Student: The target is a bacterial PilZ domain-containing protein: MENRRFQRMKINQMSVDISDGNGFFSGEITDVSRFGLKLDSIPLKLDDRAKHLSIVVSGRGKNFKMKARPRWTQKQTYSKNLGVEILNAPFGWTEFVMDFEPKKKDVWGTIAL

The starting antibody Fv is: VH: QVQLQESGPGLVKPSETLSLTCTVSGFELDLYDWHWVRQAPGKGLEWLGVIDFLGNAKYNTPFTSRLTISVDTSKNQFSLKLSSVTAADTAVYYCARSYQDAFDHWGQGTLVTVSS VL: EIVLTQSPDFQSVTPKEKVTITCRASQSIRIFLHWYQQKPDQSPKLLIKHASELFSGIPSRFSGSGSGTDFTLTINSLEAEDAATYYCQQSYGYPYTFGQGTKLEIK

A model of the two together, with the target as the first chain:
Amino acid sequence: MENRRFQRMKINQMSVDISDGNGFFSGEITDVSRFGLKLDSIPLKLDDRAKHLSIVVSGRGKNFKMKARPRWTQKQTYSKNLGVEILNAPFGWTEFVMDFEPKKKDVWGTIAL
Amino acid sequence: QVQLQESGPGLVKPSETLSLTCTVSGFELDLYDWHWVRQAPGKGLEWLGVIDFLGNAKYNTPFTSRLTISVDTSKNQFSLKLSSVTAADTAVYYCARSYQDAFDHWGQGTLVTVSS
Amino acid sequence: EIVLTQSPDFQSVTPKEKVTITCRASQSIRIFLHWYQQKPDQSPKLLIKHASELFSGIPSRFSGSGSGTDFTLTINSLEAEDAATYYCQQSYGYPYTFGQGTKLEIK
């Protein structure tokens, strides 16, 4: 797995609804960054080779509609984990993610070394 | 084959509204964010604003009262209107696409002159 | 508003030499800084994104480094076609802002 350039923050109490263009699926989010999501408990039937996914991220009183691209999958017996790259998101997404980022130091610069 | 093309009048009178359209080919507008950037003759680049795929816009502070960016997804176009122009608004206007916040595609630019 | 200050404003450089251009942000912008090249009468062209990621199709003599407030664009062996104005741009937050530009000339 490649080292990520953007700070990832573990998150709970957020869910995702996904369309791959043919079906609709639900799952959970465990990591967020400015340009990425890690999705858990995704049904195996979801097309993880789709060119684009339509995603609604919900939780913590927020709702974010976005487009994403699958980047990697990790299959399990009855579900899969899915890493996606965010193609676009509402302007509130960046502000939401920044509330979880360290505010005092540039951790990503030292870690990305 | 991916192209952004600005269009609109090259000459605008003071106090009138500058109106430009960017026509996008090779991409659907709902996948990226779309920006306007301008450059006064002999000067640097100035970010004007952005529109997202939901039709929400953000504008640079000096332009919040005069600038409107809008999108027409049926024509694969987004537009700029800048009201109450003065000579200081004379510039080359670029449309641009951002991907992960970097401007990876630019139009060729169009010169707009504000002159009596 | 985040101010980006480039240095130098202008530089005349001999071909094949190493060129360094700096960009300083008025506050930490982490790695959310991008570099563009603009030749006369042309649109800007993306060179480097997120401080150090070389954009597709850009020659390897270009590189970027830095994080936080201090960033550097390096041209390791200057070519004649590299004569241009170079801009940094931050995307840490809105409004997006550009540096004032650095003009490179040959000789």

Tutor: All structures and binding effects here are computed predictions, not measurements.

Student: Numbering each chain sequentially, the first candidate changes heavy-chain aspartate 30 to methionine and glutamine 100 to phenylalanine. Asp30 forms a salt bridge with target Lys67, and Gln100 hydrogen-bonds to target Glu85. What happens?

Tutor: The modelled interaction gets much weaker, with no reliable placement of the antibody. Both mutations probably deprive a charged target residue of its polar partner.

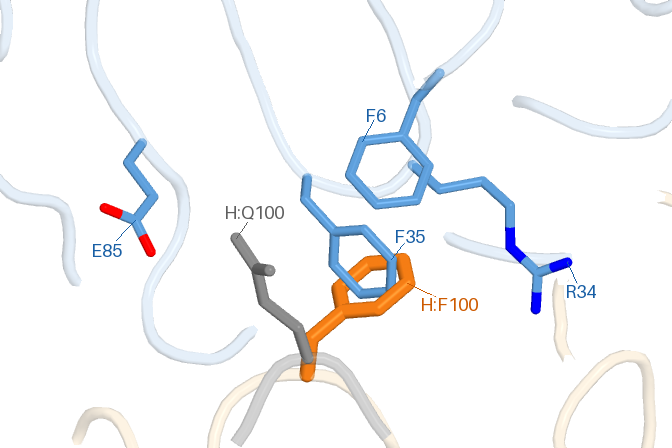
Heavy-chain glutamine 100 (gray) to phenylalanine (orange), overlaid on the parent's pose, with target Phe35 and Glu85 in blue. The close-ups each come from a single predicted structure, whose polar contacts are dashed; some don't hold up in repeat predictions, and the text doesn't count them.

Student: What about heavy-chain serine 98 to alanine with light-chain phenylalanine 32 to tyrosine? Ser98 has no consistent target contact, while Phe32 rests against target Phe6 and Arg34.

Tutor: The modelled interaction gets stronger, and this becomes the parent. Tyr32 keeps both contacts and adds target Met98, while Ala98 stays out of contact. Tyrosine plausibly extends the ring's reach, though alanine could help indirectly.

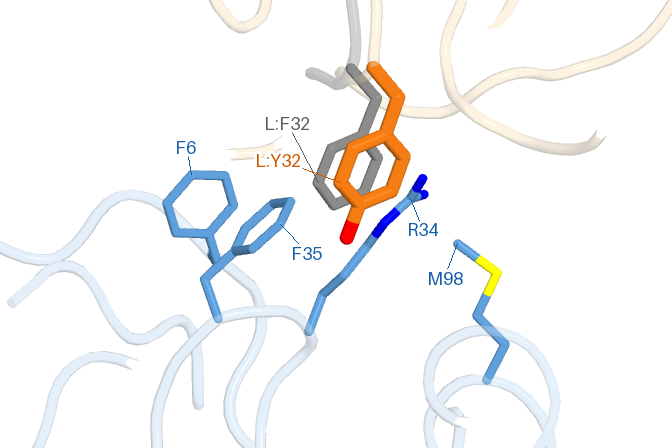
Light-chain phenylalanine 32 to tyrosine, beside target Phe6, Arg34 and Met98.

Student: Next come heavy-chain phenylalanine 53 to serine and glutamine 100 to alanine, plus light-chain serine 91 to aspartate. Phe53 covers target Lys65 through Lys67, Gln100 meets target Phe6, Phe35 and Glu85, and Ser91's backbone bonds to target Arg34.

Tutor: That gives a far weaker modelled interaction and an uncertain pose. Shortening both heavy-chain residues likely sacrifices packing and the Glu85 hydrogen bond.

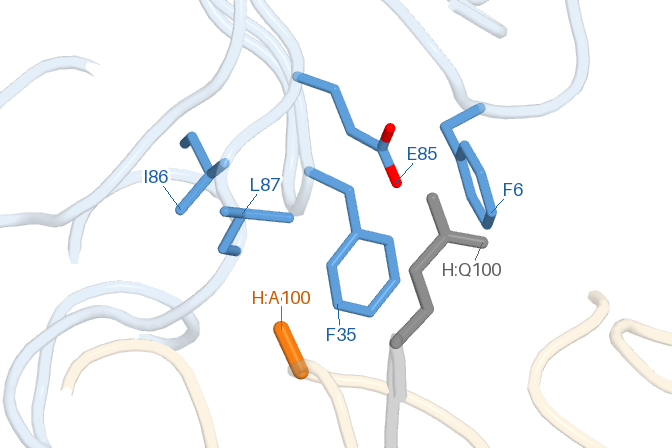
Heavy-chain glutamine 100 to alanine, overlaid on the parent's pose near target Phe6, Phe35 and Glu85.

Student: And heavy-chain tyrosine 32 to asparagine and alanine 57 to tyrosine, with light-chain tyrosine 92 to aspartate? The first two graze target Asn88 and Phe91 respectively, and Tyr92 leans on target Met98.

Tutor: The modelled interaction weakens sharply, leaving no dependable contacts to read. Aspartate is probably a poor substitute for a ring against nonpolar methionine.

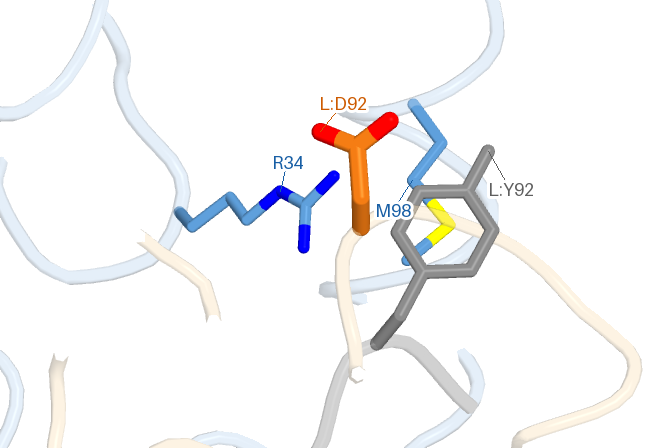
Light-chain tyrosine 92 to aspartate, with target Arg34 and Met98.

Student: Heavy-chain Asp52 touches target Phe91, and light-chain Tyr32 touches target Phe6, Arg34 and Met98. What of aspartate 52 to isoleucine with tyrosine 32 to tryptophan?

Tutor: Together they weaken the modelled interaction. Extra bulk may be responsible, but the pose is too uncertain to tell.

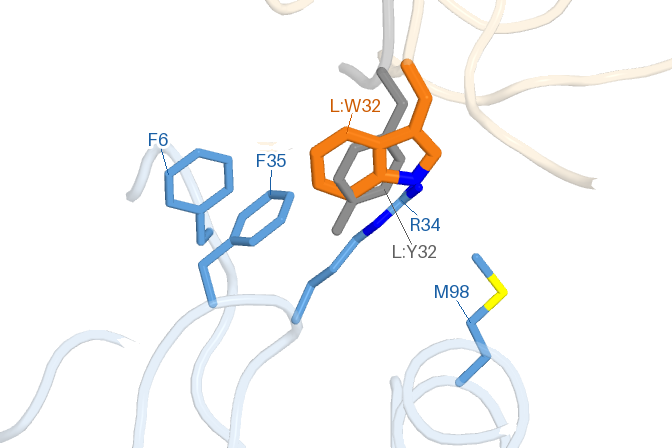
Light-chain tyrosine 32 to tryptophan, among target Phe6, Arg34 and Met98.

Student: Consider heavy-chain aspartate 52 to asparagine, leucine 54 to phenylalanine and aspartate 101 to lysine. On the target, Asp52 meets Phe91, Leu54 meets Lys65, and Asp101 pairs with Arg34.

Tutor: The modelled interaction is much weaker, and no convincing arrangement emerges. Lysine would turn the attraction to Arg34 into repulsion, a likely contributor.

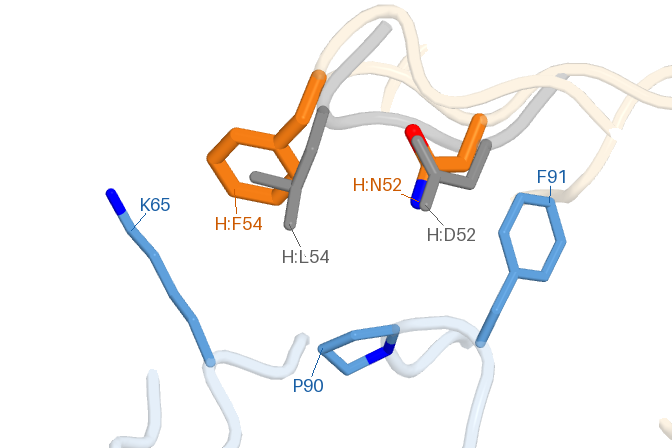
Heavy-chain leucine 54 to phenylalanine and aspartate 52 to asparagine, overlaid on the parent's pose near target Lys65 and Phe91.

Student: How about heavy-chain aspartate 33 to asparagine, with light-chain arginine 30 to serine and phenylalanine 55 to histidine? Asp33 brushes target Asn88, Arg30 pairs with target Glu101, and Phe55 has no regular partner.

Tutor: This strengthens the modelled interaction, so all three carry forward. Asn33 settles against Asn88 and hydrogen-bonds to target Ala89's backbone, while heavy-chain Tyr32 reaches target Leu87. Unlike aspartate, asparagine's side chain can donate a hydrogen bond, which may help offset losses including the Glu101 salt bridge.

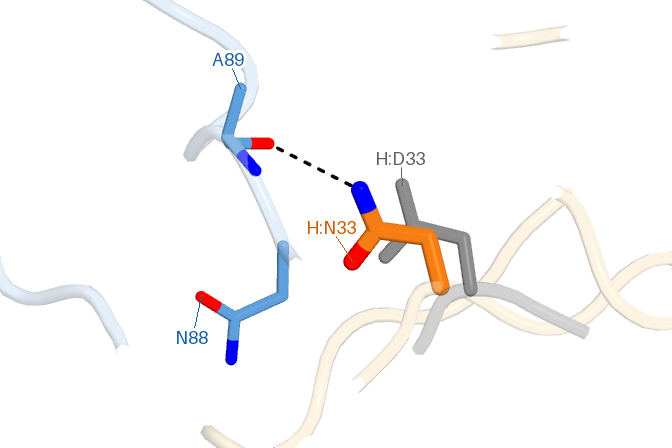
Heavy-chain aspartate 33 to asparagine, beside target Asn88 and Ala89.

Student: Take light-chain tyrosine 32 to arginine and histidine 50 to methionine. Both old rings touch target Phe6; Tyr32 also meets target Arg34, and His50 bonds to target Arg5.

Tutor: A much weaker modelled interaction follows, without a trustworthy pose. Removing two rings and putting positive charge near Arg34 probably suits this patch poorly.

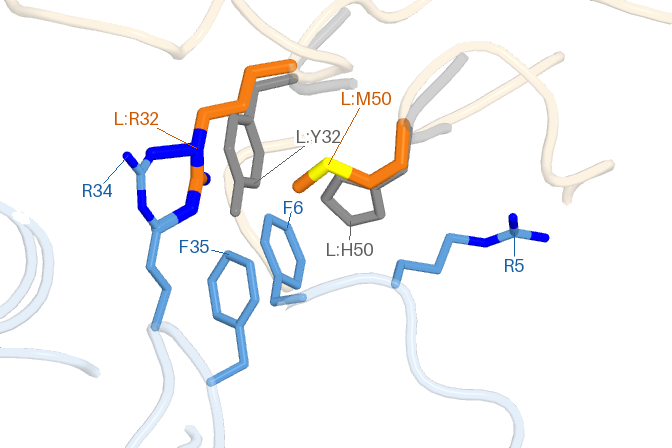
Light-chain tyrosine 32 to arginine and histidine 50 to methionine, near target Arg5, Phe6 and Arg34.

Student: Heavy-chain Asp30 pairs with target Lys67, and heavy-chain Tyr32 lies against target Leu87. What do aspartate 30 to leucine and tyrosine 32 to asparagine do?

Tutor: They make the modelled interaction weaker. Leu30's backbone still bonds to target Asn88, but the salt bridge, the Leu87 contact and heavy-chain Asn33's contacts disappear. These loop residues seem to support one another.

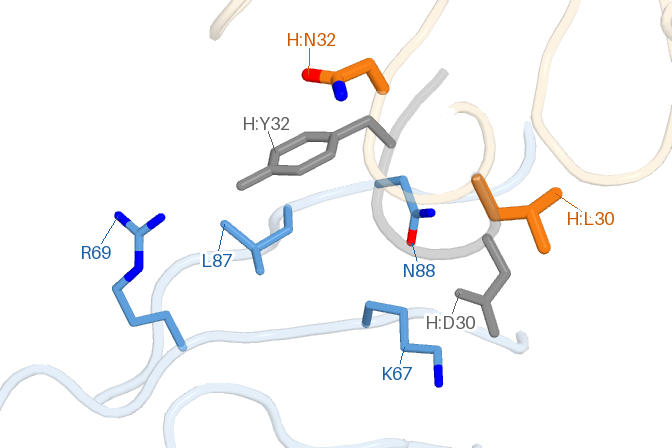
Heavy-chain aspartate 30 to leucine and tyrosine 32 to asparagine, with target Lys67, Leu87 and Asn88.

Student: Then heavy-chain aspartate 52 to isoleucine and phenylalanine 53 to methionine, plus light-chain serine 91 to tyrosine? On the target, Asp52 now skims Phe91, Phe53 contacts Asn88, and Ser91's backbone bonds to Arg34.

Tutor: The modelled interaction gets weaker. Ile52 packs against target Pro90 and Phe91, Met53 against target Lys67, and Tyr91 against target Arg34 and Phe35. Heavy-chain Val50 loses Phe91, but the contacts don't clearly explain the decline.

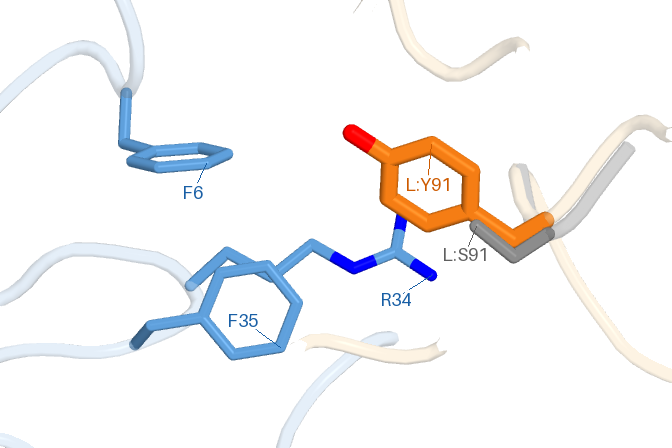
Light-chain serine 91 to tyrosine, beside target Arg34 and Phe35.

Student: What about heavy-chain glutamate 28 to histidine and asparagine 33 to glutamate, with light-chain tyrosine 32 to tryptophan? Glu28 lacks a stable contact, Asn33 holds target Asn88 and Ala89, and Tyr32 meets target Phe6 and Arg34.

Tutor: Here the modelled interaction weakens greatly. Trp32 adds target Phe35, but Glu33 only grazes its partners, and heavy-chain Tyr32 loses target Leu87. Glutamate probably cannot replace the amide's hydrogen bond.

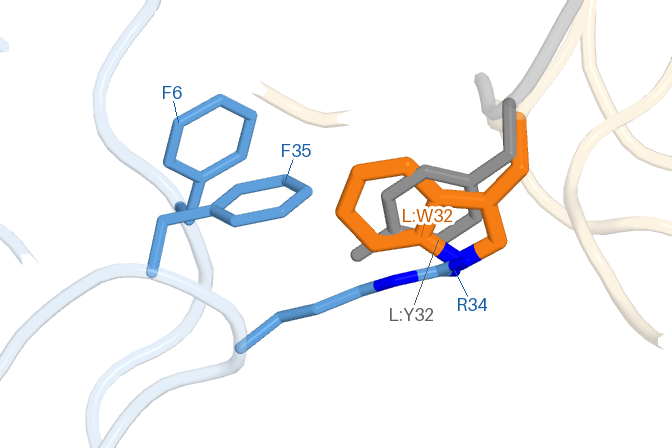
Light-chain tyrosine 32 to tryptophan, with target Phe6, Arg34 and Phe35.

Student: Next is heavy-chain leucine 54 to glutamate, with light-chain glycine 93 to lysine and tyrosine 96 to tryptophan. Only Leu54 consistently touches the target, at Lys65.

Tutor: The modelled interaction comes out stronger, making this the parent. Lys93 reaches target Met98, Glu54 just brushes Lys65, and Trp96 makes no lasting contact. Heavy-chain Tyr99 gains a hydrogen bond to target Arg71, and light-chain Glu53 packs against target Arg5, so the benefit may be indirect.

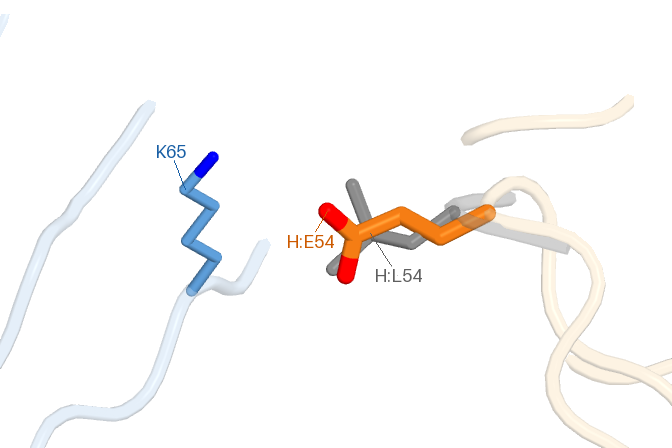
Heavy-chain leucine 54 to glutamate, near target Lys65.

Student: And heavy-chain asparagine 33 to glutamine and aspartate 101 to glutamine, with light-chain tyrosine 32 to phenylalanine? Asn33 holds target Asn88 and Ala89, Asp101 touches target Phe35, and Tyr32 now hydrogen-bonds to target Glu101.

Tutor: The modelled interaction becomes far weaker. Gln33 keeps the Ala89 bond but trades Asn88 for target Phe91, Gln101 retains Phe35, and Phe32 loses the Glu101 bond. Both amide length and the tyrosine hydroxyl may matter.

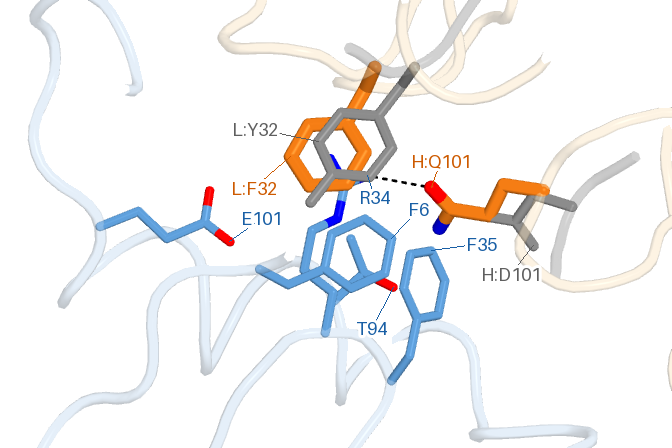
Light-chain tyrosine 32 to phenylalanine and heavy-chain aspartate 101 to glutamine, near target Arg34, Phe35 and Glu101.

Student: Consider heavy-chain lysine 58 to isoleucine, with light-chain glutamate 53 to aspartate and lysine 93 to leucine. On the target, Lys58 touches Phe91 and pairs with Glu95, Glu53 pairs with Arg5, and Lys93 meets Met98.

Tutor: The modelled interaction is essentially unchanged, and the parent stays. Ile58 keeps Phe91 and Asp53 keeps its salt bridge. The lost contacts, including Lys58's with Glu95 and Lys93's with Met98, appear dispensable.

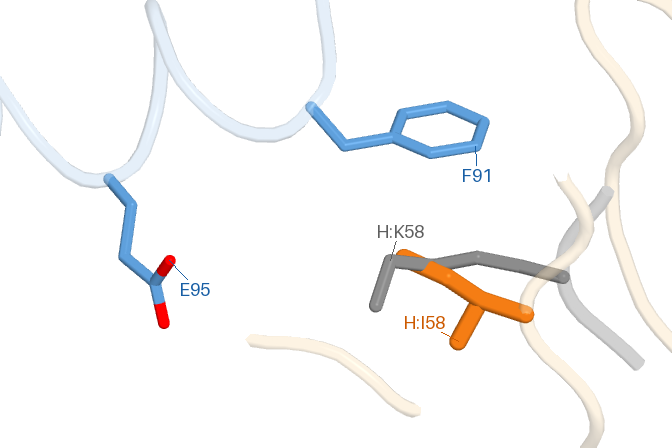
Heavy-chain lysine 58 to isoleucine, beside target Phe91 and Glu95.

Student: What of heavy-chain aspartate 30 to glycine and phenylalanine 53 to leucine, plus light-chain tyrosine 32 to lysine? Asp30 pairs with target Lys67, Phe53 skims target Asn88, and Tyr32 engages target Phe6, Arg34 and Glu101.

Tutor: They leave the modelled interaction much weaker. Gly30 loses the salt bridge, Leu53 falls out of contact, and Lys32 gives up Phe6 and Glu101 while sitting near Arg34, which probably repels it.

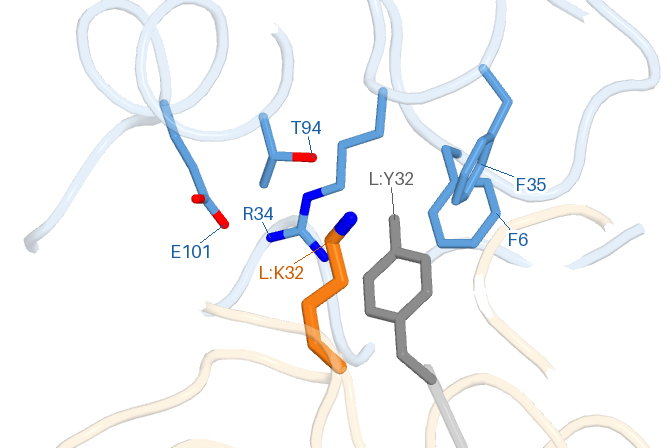
Light-chain tyrosine 32 to lysine, among target Phe6, Arg34 and Glu101.

Student: Heavy-chain Leu31 lies against target His52 and Lys67, and light-chain His50 against target Phe6. How about leucine 31 to histidine with histidine 50 to tryptophan?

Tutor: The modelled interaction weakens. His31 gains a hydrogen bond to His52, and Trp50 spreads onto target Arg5 and Phe35. However, heavy-chain contacts with target Phe6, Arg71 and Glu95 are lost, suggesting that the new rings shift the fit.

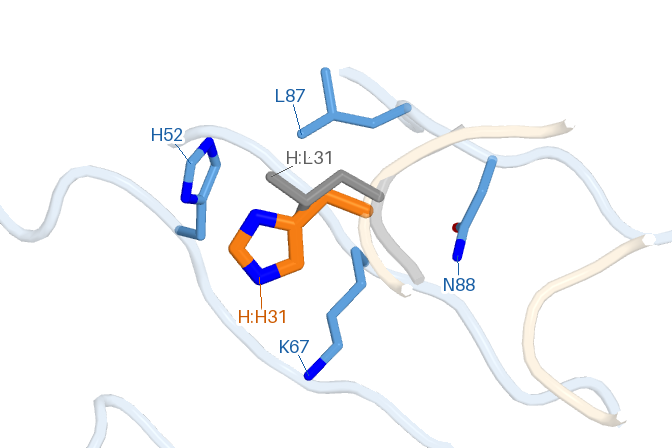
Heavy-chain leucine 31 to histidine, with target His52 and Lys67.

Student: And heavy-chain leucine 31 to tryptophan with light-chain glutamate 53 to tryptophan? Leu31 has those same partners, and Glu53 pairs with target Arg5.

Tutor: The result is a weaker modelled interaction. Trp31 trades target Lys67 for Leu87, while Trp53 touches Arg5 without a salt bridge. Added bulk apparently doesn't repay the lost charge pairing.

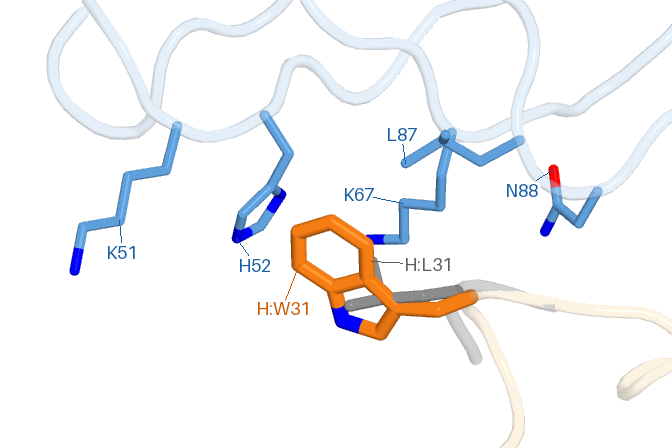
Heavy-chain leucine 31 to tryptophan, near target His52, Lys67 and Leu87.

Student: Which candidate is best overall?

Tutor: The current parent, carrying heavy-chain Asn33, Glu54 and Ala98 with light-chain Ser30, Tyr32, His55, Lys93 and Trp96. Its modelled interaction is much stronger than the starting design's, with moderate confidence in the interface. Its sequence is: VH: QVQLQESGPGLVKPSETLSLTCTVSGFELDLYNWHWVRQAPGKGLEWLGVIDFEGNAKYNTPFTSRLTISVDTSKNQFSLKLSSVTAADTAVYYCARAYQDAFDHWGQGTLVTVSS VL: EIVLTQSPDFQSVTPKEKVTITCRASQSISIYLHWYQQKPDQSPKLLIKHASELHSGIPSRFSGSGSGTDFTLTINSLEAEDAATYYCQQSYKYPWTFGQGTKLEIK

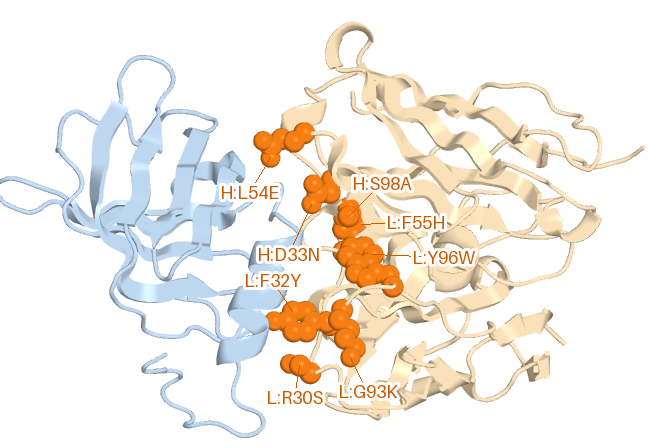
The final complex, with the target pale blue, the binder pale orange and side chains that differ from the start as orange spheres.

Student: So what does this target want?

Tutor: Mutations always came in groups, so individual preferences are inferences. In the heavy chain, the predictions favor acidic Asp30 facing target Lys67, modestly sized Leu31, aromatic Tyr32 on target Leu87, and the short amide Asn33 at target Asn88 and Ala89. They also favor keeping heavy-chain Tyr99 and Gln100 hydrogen-bonded to target Glu85, and packing around target Phe91.

In the light chain, they favor Tyr32, with its ring against target Phe6 and Arg34 and its hydrogen bond to target Glu101, along with aromatic Tyr92 on target Met98 and an acid at position 53 for target Arg5. They disfavor positive charge near target Arg34, and trading well-matched polar partners for bulk.